Q: What surface does the binder cover? The target is acetolactate synthase from Rhodobacterales, possibly just one domain, and the binder is an 80-residue miniprotein.

Target: MVPVPSGQHVELTEVLLDDTPGETWARFRFVAPQIARDGGDISYETAIADMDALCRGLILPYLEEYDLDPRRIVISLSDRDVPFGAADPDATQFFEAYRPNAADCIWEEF

Starting binder: SILKDYLLSEARKIREDYRKTTEGLWSKISPLMKVMVATFYNKGEENRKAIDHISDLVLNGQFEDAFDEMEKLVERFYAQ

The two are predicted to dock like this:
Amino acid sequence: MVPVPSGQHVELTEVLLDDTPGETWARFRFVAPQIARDGGDISYETAIADMDALCRGLILPYLEEYDLDPRRIVISLSDRDVPFGAADPDATQFFEAYRPNAADCIWEEF
Amino acid sequence: SILKDYLLSEARKIREDYRKTTEGLWSKISPLMKVMVATFYNKGEENRKAIDHISDLVLNGQFEDAFDEMEKLVERFYAQ
Repeated sequence: MVPVPSGQHVELTEVLLDDTPGETWARFRFVAPQIARDGGDISYETAIADMDALCRGLILPYLEEYDLDPRRIVISLSDRDVPFGAADPDATQFFEAYRPNAADCIWEEF
Repeated sequence: SILKDYLLSEARKIREDYRKTTEGLWSKISPLMKVMVATFYNKGEENRKAIDHISDLVLNGQFEDAFDEMEKLVERFYAQ
């Protein structure tokens, strides 16, 4: 369990270095069952703060430890384990993108 | 309209280039998405949901699906 501001259960399930956008993106993929639209109590707005905290508190240290220098960080939260690049219409997924800048994550969707 | 033609032309051109190479892909998609958001995001719930869906597809690396949805949104909007 990775601590986040909302207190919801968040588990890191996959880290990918993805060059398909034409630059290196680091994808950090999490399962967060409480974001589910059926029975979950974590809204996208609440999850924004959690993703910001994951970026600064977990992801930037991870990048430093493994000497990774991606152009962008993409966080995904999914209420269930969905393979990267797959569609699951029953799954609830939230995505946010950041540009790493020293000890900060600058929100930058496009 | 000029904007309709621009959006369809850019999406199709980037899509064609993407099928050949991913080099520079993001530098092309990012400006197109900015125009898509500026054009459609505040034009009603249906269009906002379409933009949110396209954004998710792009960020999740599902670029072919994203191009499909871009063209669908543009065609539907200007057919009204």

A: It covers strands bearing the target's Trp25, Arg27 and Phe95, loops around Pro21 and Gly85, and the acidic tail ending in Phe110. All structures and outcomes here are computed, not measured.

Q: Binder Met33 and Ser55 both touch target Phe110, and Ser55 hydrogen-bonds to Glu109. I only have budget for variants that improve binding. Does p.Met33Trp with p.Ser55Lys qualify?

A: It doesn't; predicted binding is flat, so the starting design remains the parent. Both new residues touch Phe110, and Lys55 trades the hydrogen bond for a salt bridge with target Glu96, perhaps an even exchange.

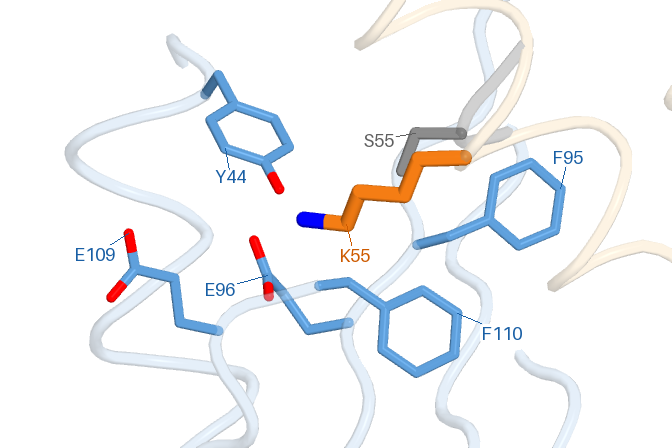
The p.Ser55Lys substitution near target Glu96, Glu109 and Phe110, with the old side chain gray, the new one orange and target residues blue. The close-ups each come from a single predicted structure, whose polar contacts are dashed; the text counts only contacts that most of the models share.

Q: Binder Thr22 rests on target Thr20, and Lys34 on target Phe110. Is p.Thr22Tyr with p.Lys34Ala predicted to strengthen or weaken binding?

A: To weaken it greatly. No reliable pose emerges, so contacts cannot explain the loss.

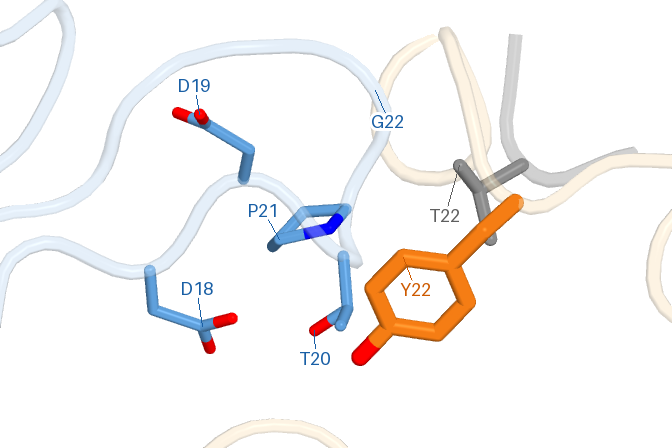
The p.Thr22Tyr variant laid onto the parent's pose, near target Thr20 and Pro21.

Q: Imagine changing only Lys34, that neighbor of target Phe110, with p.Lys34Phe. How would affinity compare?

A: Predicted affinity is far lower. Pairing aromatic rings sounds attractive, but the binder's placement becomes uncertain and the cause is unclear.

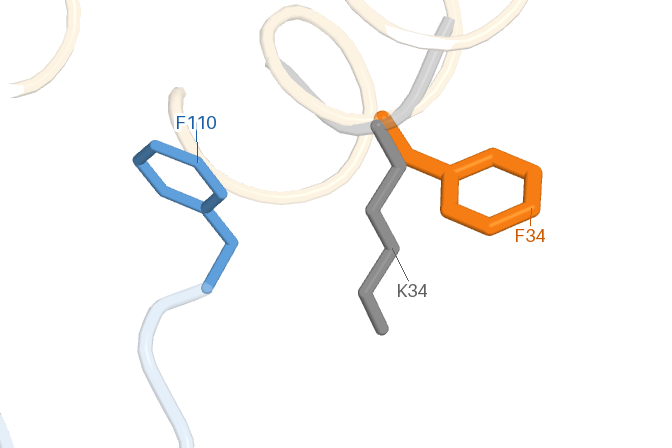
The p.Lys34Phe variant laid onto the parent's pose, beside target Phe110.

Q: Binder Gly24 grazes target Gly22, and Gln62 lies against target Gly85. Can p.Gly24Tyr with p.Gln62Lys out-bind the parent?

A: No, it is predicted to fall far short, without a trustworthy pose. The loop might need glycine's flexibility, but that is conjecture.

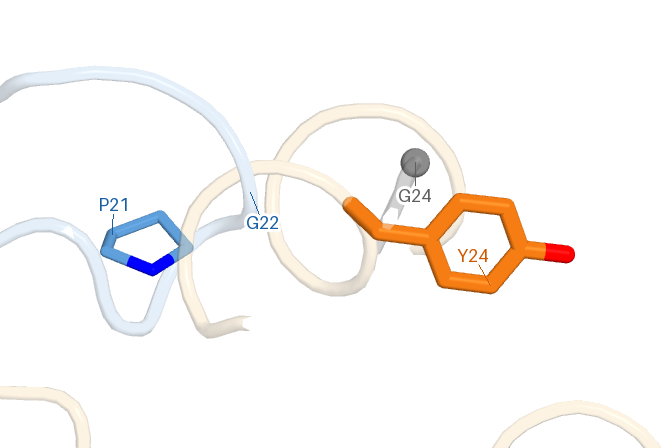
The p.Gly24Tyr variant laid onto the parent's pose, near target Pro21 and Gly22.

Q: Binder Asn60 hydrogen-bonds to target Arg29 and touches Phe84 and Phe95, while binder Gly61 skims Arg27. Does p.Asn60Ser with p.Gly61Asp sacrifice binding strength?

A: Yes, predicted strength drops. The pose is too uncertain to show why.

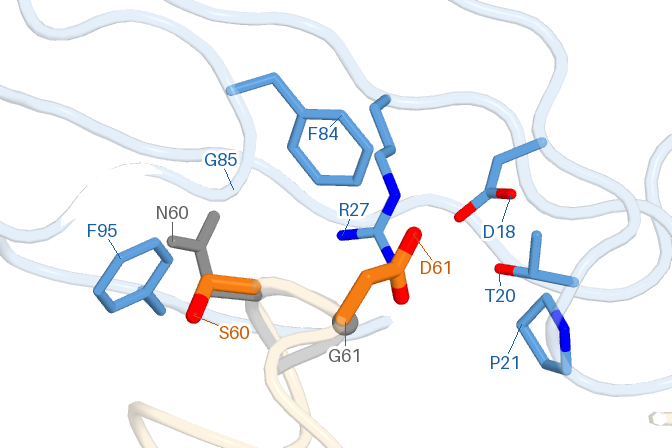
The p.Asn60Ser and p.Gly61Asp variant laid onto the parent's pose, near target Arg27, Phe84 and Phe95.

Q: Would p.Gln62Met, at the contact with target Gly85, bind weaker or stronger?

A: Probably neither; the predictions are roughly equal, and the parent stays. Met62 also reaches target Ala86, but neighboring binder residues lose target Glu109 and Phe84, possibly canceling the gain.

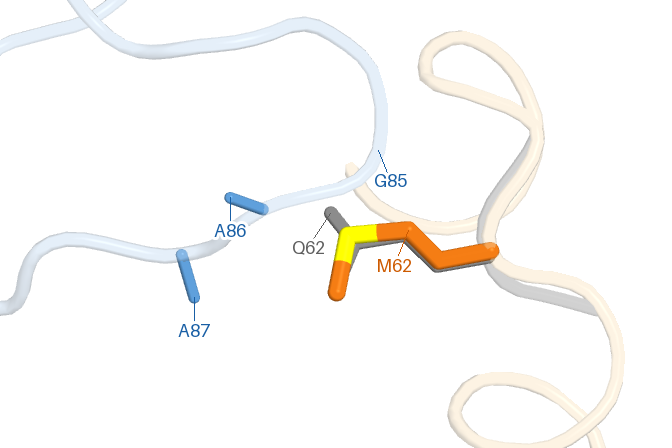
The p.Gln62Met substitution beside target Gly85 and Ala86.

Q: Binder Thr22 touches target Thr20, and Ser55 meets target Glu109 and Phe110. Does p.Thr22Asn with p.Ser55Arg qualify for my budget?

A: It qualifies; predicted binding goes up, making this the parent. Asn22 hydrogen-bonds to the backbone of target Asp19 and Thr20. Arg55 forms a salt bridge with target Glu96 and hydrogen-bonds to the backbone of Glu108 and Glu109. Its branched, charged tip may grip the tail in ways lysine does not, though either substitution could supply the gain.

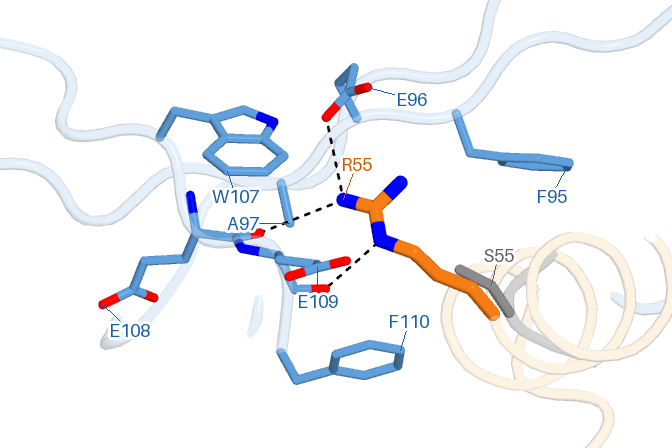
The p.Ser55Arg substitution among target Glu96, Glu108, Glu109 and Phe110.

Q: Binder Trp26 shares a backbone hydrogen bond with target Pro21 and touches Glu23, Trp25, Arg72 and Phe110. Binder Asp52 has no steady partner. Is p.Trp26Tyr with p.Asp52Lys predicted to strengthen or weaken binding?

A: To strengthen it, and both carry forward. Tyr26 keeps the backbone bond and most packing while adding a hydrogen bond to target Arg72. Lys52 reaches target Tyr44, and its charge may suit this acidic protein. Their contributions cannot be separated.

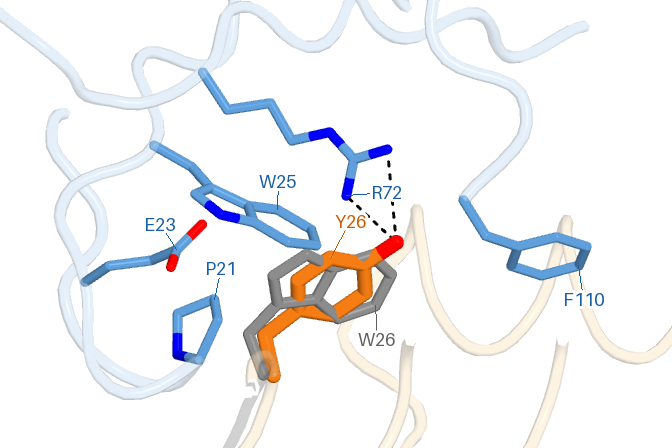
The p.Trp26Tyr substitution near target Pro21, Trp25, Arg72 and Phe110.

Q: Binder Val58, in the third helix, only brushes target Trp25. Imagine a version differing only by p.Val58Ile. How would affinity compare?

A: Predicted affinity is much higher, and this becomes the parent. Ile58 packs against target Trp25 and Phe110, so its extra carbon probably fills a hydrophobic gap. Binder Ile51 also gains Phe110, Leu59 gains target Val74, and Asn60 bonds to the backbone of target Ala86.

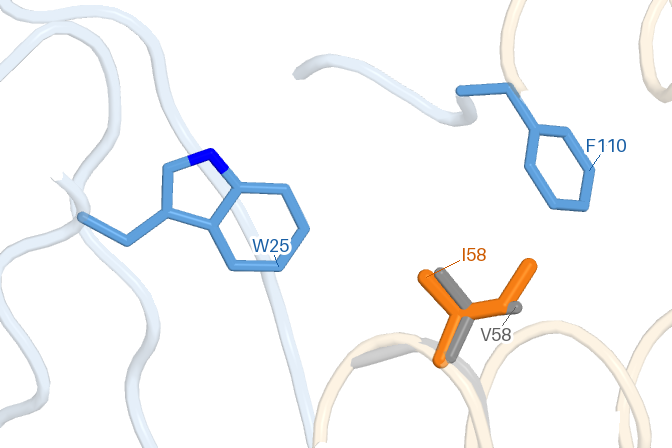
The p.Val58Ile substitution beside target Trp25 and Phe110.

Q: Binder Asn22 bonds to the backbone of target Asp19 and Thr20, and Gln62 touches target Gly85. Can p.Asn22Asp with p.Gln62Arg out-bind the parent?

A: No, it falls short in the prediction. Arg62 adds target Ala87, but Asp22 loses the hydrogen bonds, plausibly because a carboxylate cannot donate them as an amide can.

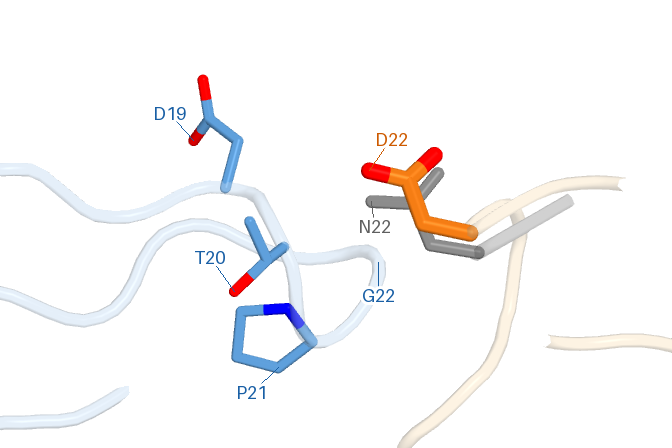
The p.Asn22Asp substitution beside target Asp19 and Thr20.

Q: Binder Arg55 links target Glu96 and the tail, while Gly61 grazes target Arg27 and Phe84. Does p.Arg55Ser with p.Gly61Ala sacrifice strength?

A: Yes, a great deal, as modelled. Ala61 settles against Phe84, but Ser55 hardly reaches the tail, and binder Asn22 loses its hold too. Serine is probably too short to replace arginine's network.

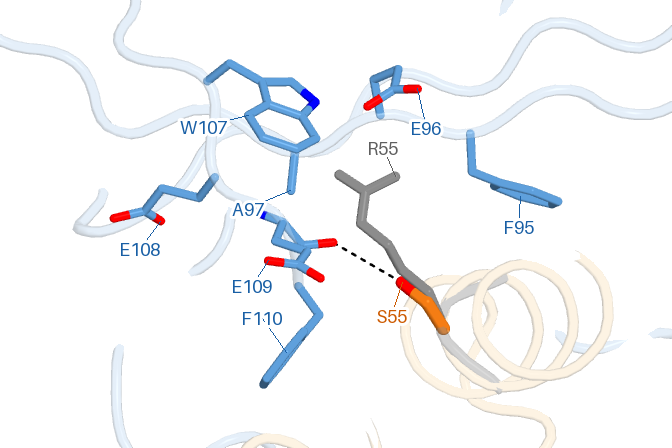
The p.Arg55Ser substitution near target Glu96, Glu109 and Phe110.

Q: Binder Val37 touches target Phe110, and Lys52 target Tyr44. Would p.Val37Ile with p.Lys52Arg bind weaker or stronger?

A: Weaker, the predictions suggest. Ile37 adds target Glu109, but Arg52 finds no steady partner and binder Ile58 loses target Trp25. Even conservative substitutions may unsettle nearby packing.

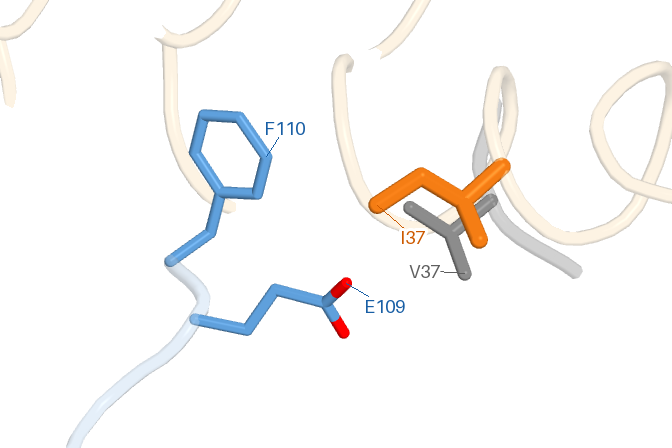
The p.Val37Ile substitution beside target Glu109 and Phe110.

Q: Binder Ser30 skims target Phe110. Leu59 lies on target Trp25, Val74, Phe95, Glu96 and Ala97, with a backbone hydrogen bond to Arg27. Does p.Ser30Arg with p.Leu59Asp earn a place in my budget?

A: It doesn't; predicted binding falls sharply. Arg30 pairs with target Glu23 but approaches the like-charged Arg71. Asp59 pairs with target Arg72 but loses Trp25, Glu96 and Ala97. Salt bridges apparently cannot offset placing a charge on this largely hydrophobic patch.

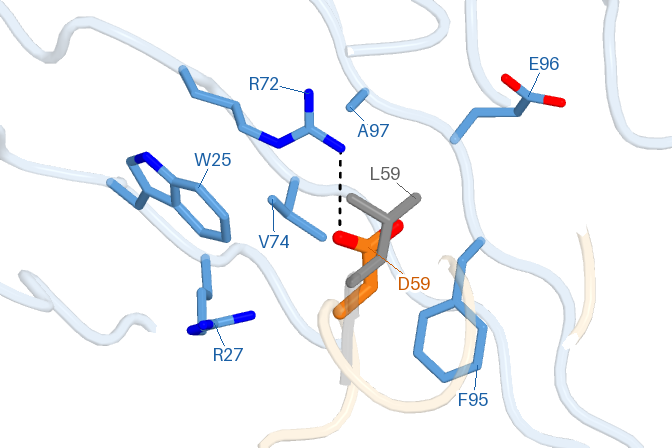
The p.Leu59Asp substitution among target Trp25, Arg72, Val74 and Phe95.

Q: Binder Gly24 lightly touches target Gly22, and Gln62 rests on target Gly85. Is p.Gly24Ser with p.Gln62Ala predicted to strengthen or weaken binding?

A: To weaken it greatly. Ser24 gains a backbone hydrogen bond with target Thr20, but binder Asn22 loses its contacts and Ala62 has no lasting partner. A side chain at 24 may reshape the loop.

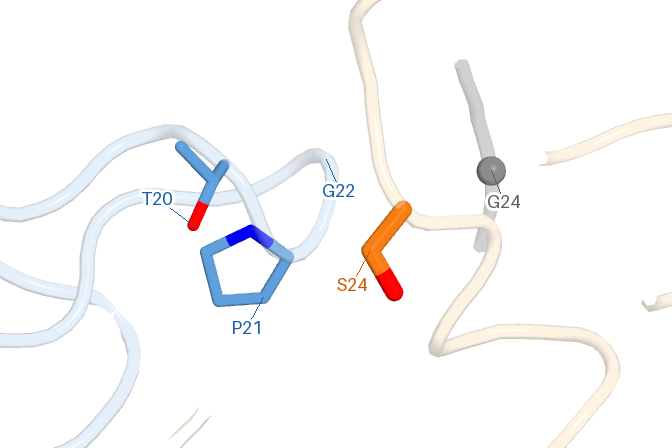
The p.Gly24Ser substitution near target Thr20 and Gly22, with the parent laid onto the new pose.

Q: Binder Asn22 holds target Asp19 and Thr20, while Lys34 now just grazes target Phe110. With p.Asn22Glu and p.Lys34Arg, how would affinity compare?

A: It is expected to be far lower. Arg34 bonds to Phe110's backbone, but Glu22 hardly touches the target loop, and binder Ile58 loses target Trp25. Like aspartate, glutamate lacks the donor that position 22 seems to need.

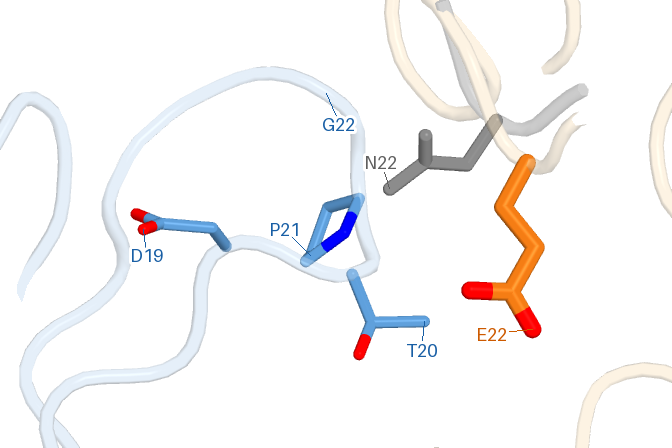
The p.Asn22Glu substitution near target Asp19, Thr20 and Gly22.

Q: Binder Val37 contacts target Phe110, and Arg55 bridges to target Glu96 and the tail. Can p.Val37Ile with p.Arg55Glu out-bind the parent?

A: No, it is predicted to fall far short. Ile37 only brushes Phe110, while Glu55 loses the salt bridge and sits near target Glu109, where repulsion is likely.

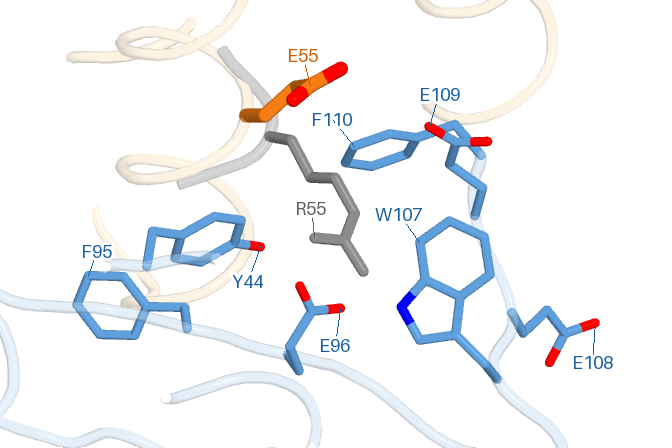
The p.Arg55Glu substitution near target Glu96, Glu109 and Phe110.

Q: Binder Met33 touches target Phe110, and Leu59 covers the strands around target Trp25 and Phe95. Does p.Met33His with p.Leu59Ile sacrifice strength?

A: Yes, the predicted loss is large. His33 keeps Phe110, but Ile59 loses Trp25 and Phe95, and binder Tyr26 loses its bond to target Arg72. Isoleucine branches nearer the backbone than leucine and may fit poorly.

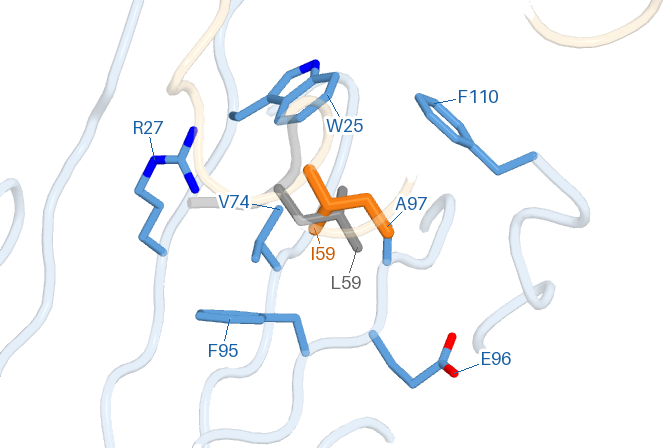
The p.Leu59Ile substitution among target Trp25, Val74, Phe95 and Ala97.

Q: Beside Leu59 on those strands, binder Asn60 touches target Phe95 and bonds to Ala86's backbone. Would p.Leu59Trp with p.Asn60Phe bind weaker or stronger?

A: Much weaker, by prediction. Trp59 reaches target Arg72 and Phe110 but loses Val74, Phe60 lacks the hydrogen bond, and binder Tyr26 and Lys52 lose contacts. The added bulk may shift the binder.

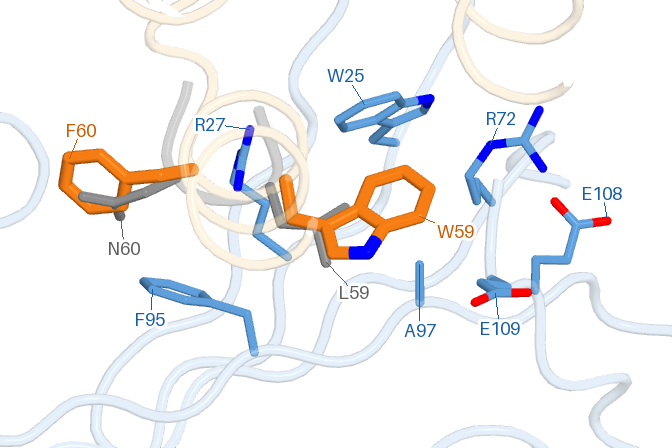
The p.Leu59Trp and p.Asn60Phe substitutions near target Trp25, Arg72 and Phe95.

Q: Binder Tyr26 hydrogen-bonds to target Arg72, and Lys52 touches target Tyr44. Does p.Tyr26Trp with p.Lys52Asp qualify for my budget?

A: It doesn't; predicted binding drops steeply. Restoring these starting residues keeps the packing at 26 but removes both those interactions, and binder Arg55 loses target Glu109. That supports the Tyr26 and Lys52 pair without showing which matters more.

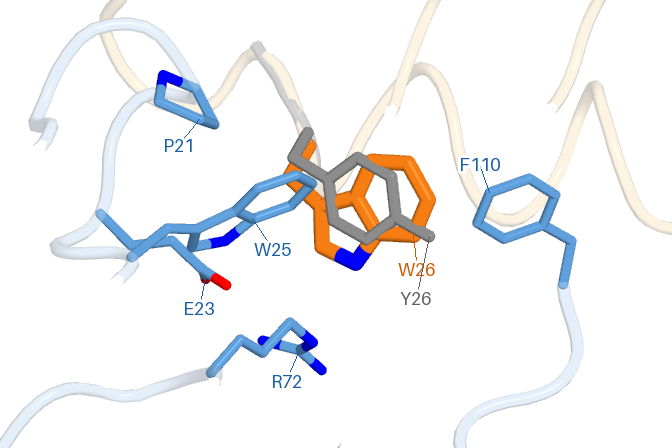
The p.Tyr26Trp substitution near target Pro21, Trp25, Arg72 and Phe110.

Q: Which design is best overall?

A: The one combining p.Thr22Asn, p.Trp26Tyr, p.Asp52Lys, p.Ser55Arg and p.Val58Ile. It has a confidently modelled interface and is predicted to bind far better than the starting design.

Final binder: SILKDYLLSEARKIREDYRKTNEGLYSKISPLMKVMVATFYNKGEENRKAIKHIRDLILNGQFEDAFDEMEKLVERFYAQ

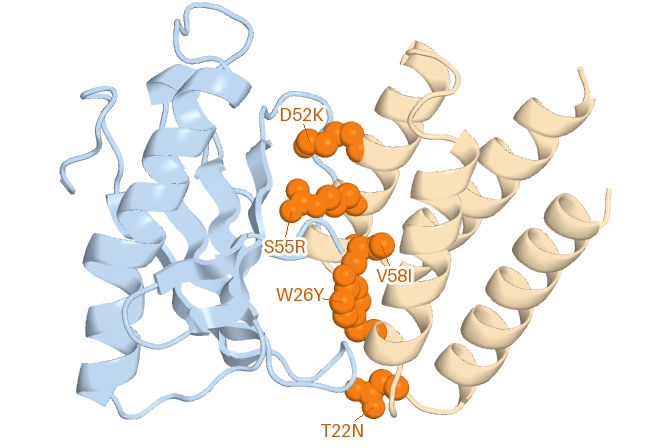
The final complex, with the target pale blue, the binder pale orange and the side chains that differ from the start as orange spheres.

Q: What does this target want from a binder?

A: The predictions favor closely fitted hydrophobic side chains: Ile58 against target Trp25 and Phe110, the clearest single gain, and Leu59 on the strands. Around them, they favor an amide at 22 for the target's loop backbone, tyrosine at 26 for target Arg72, lysine at 52 by target Tyr44, and arginine at 55 for target Glu96 and the tail.

They disfavor acidic residues at binder positions 22, 52 and 55, phenylalanine at 34, and replacing Gly24, Leu59 or Asn60. Most of that evidence comes from paired substitutions, so individual blame is tentative. A new salt bridge or larger ring is not enough in itself, since variants that gain contacts while disturbing established ones often fare worse in the predictions.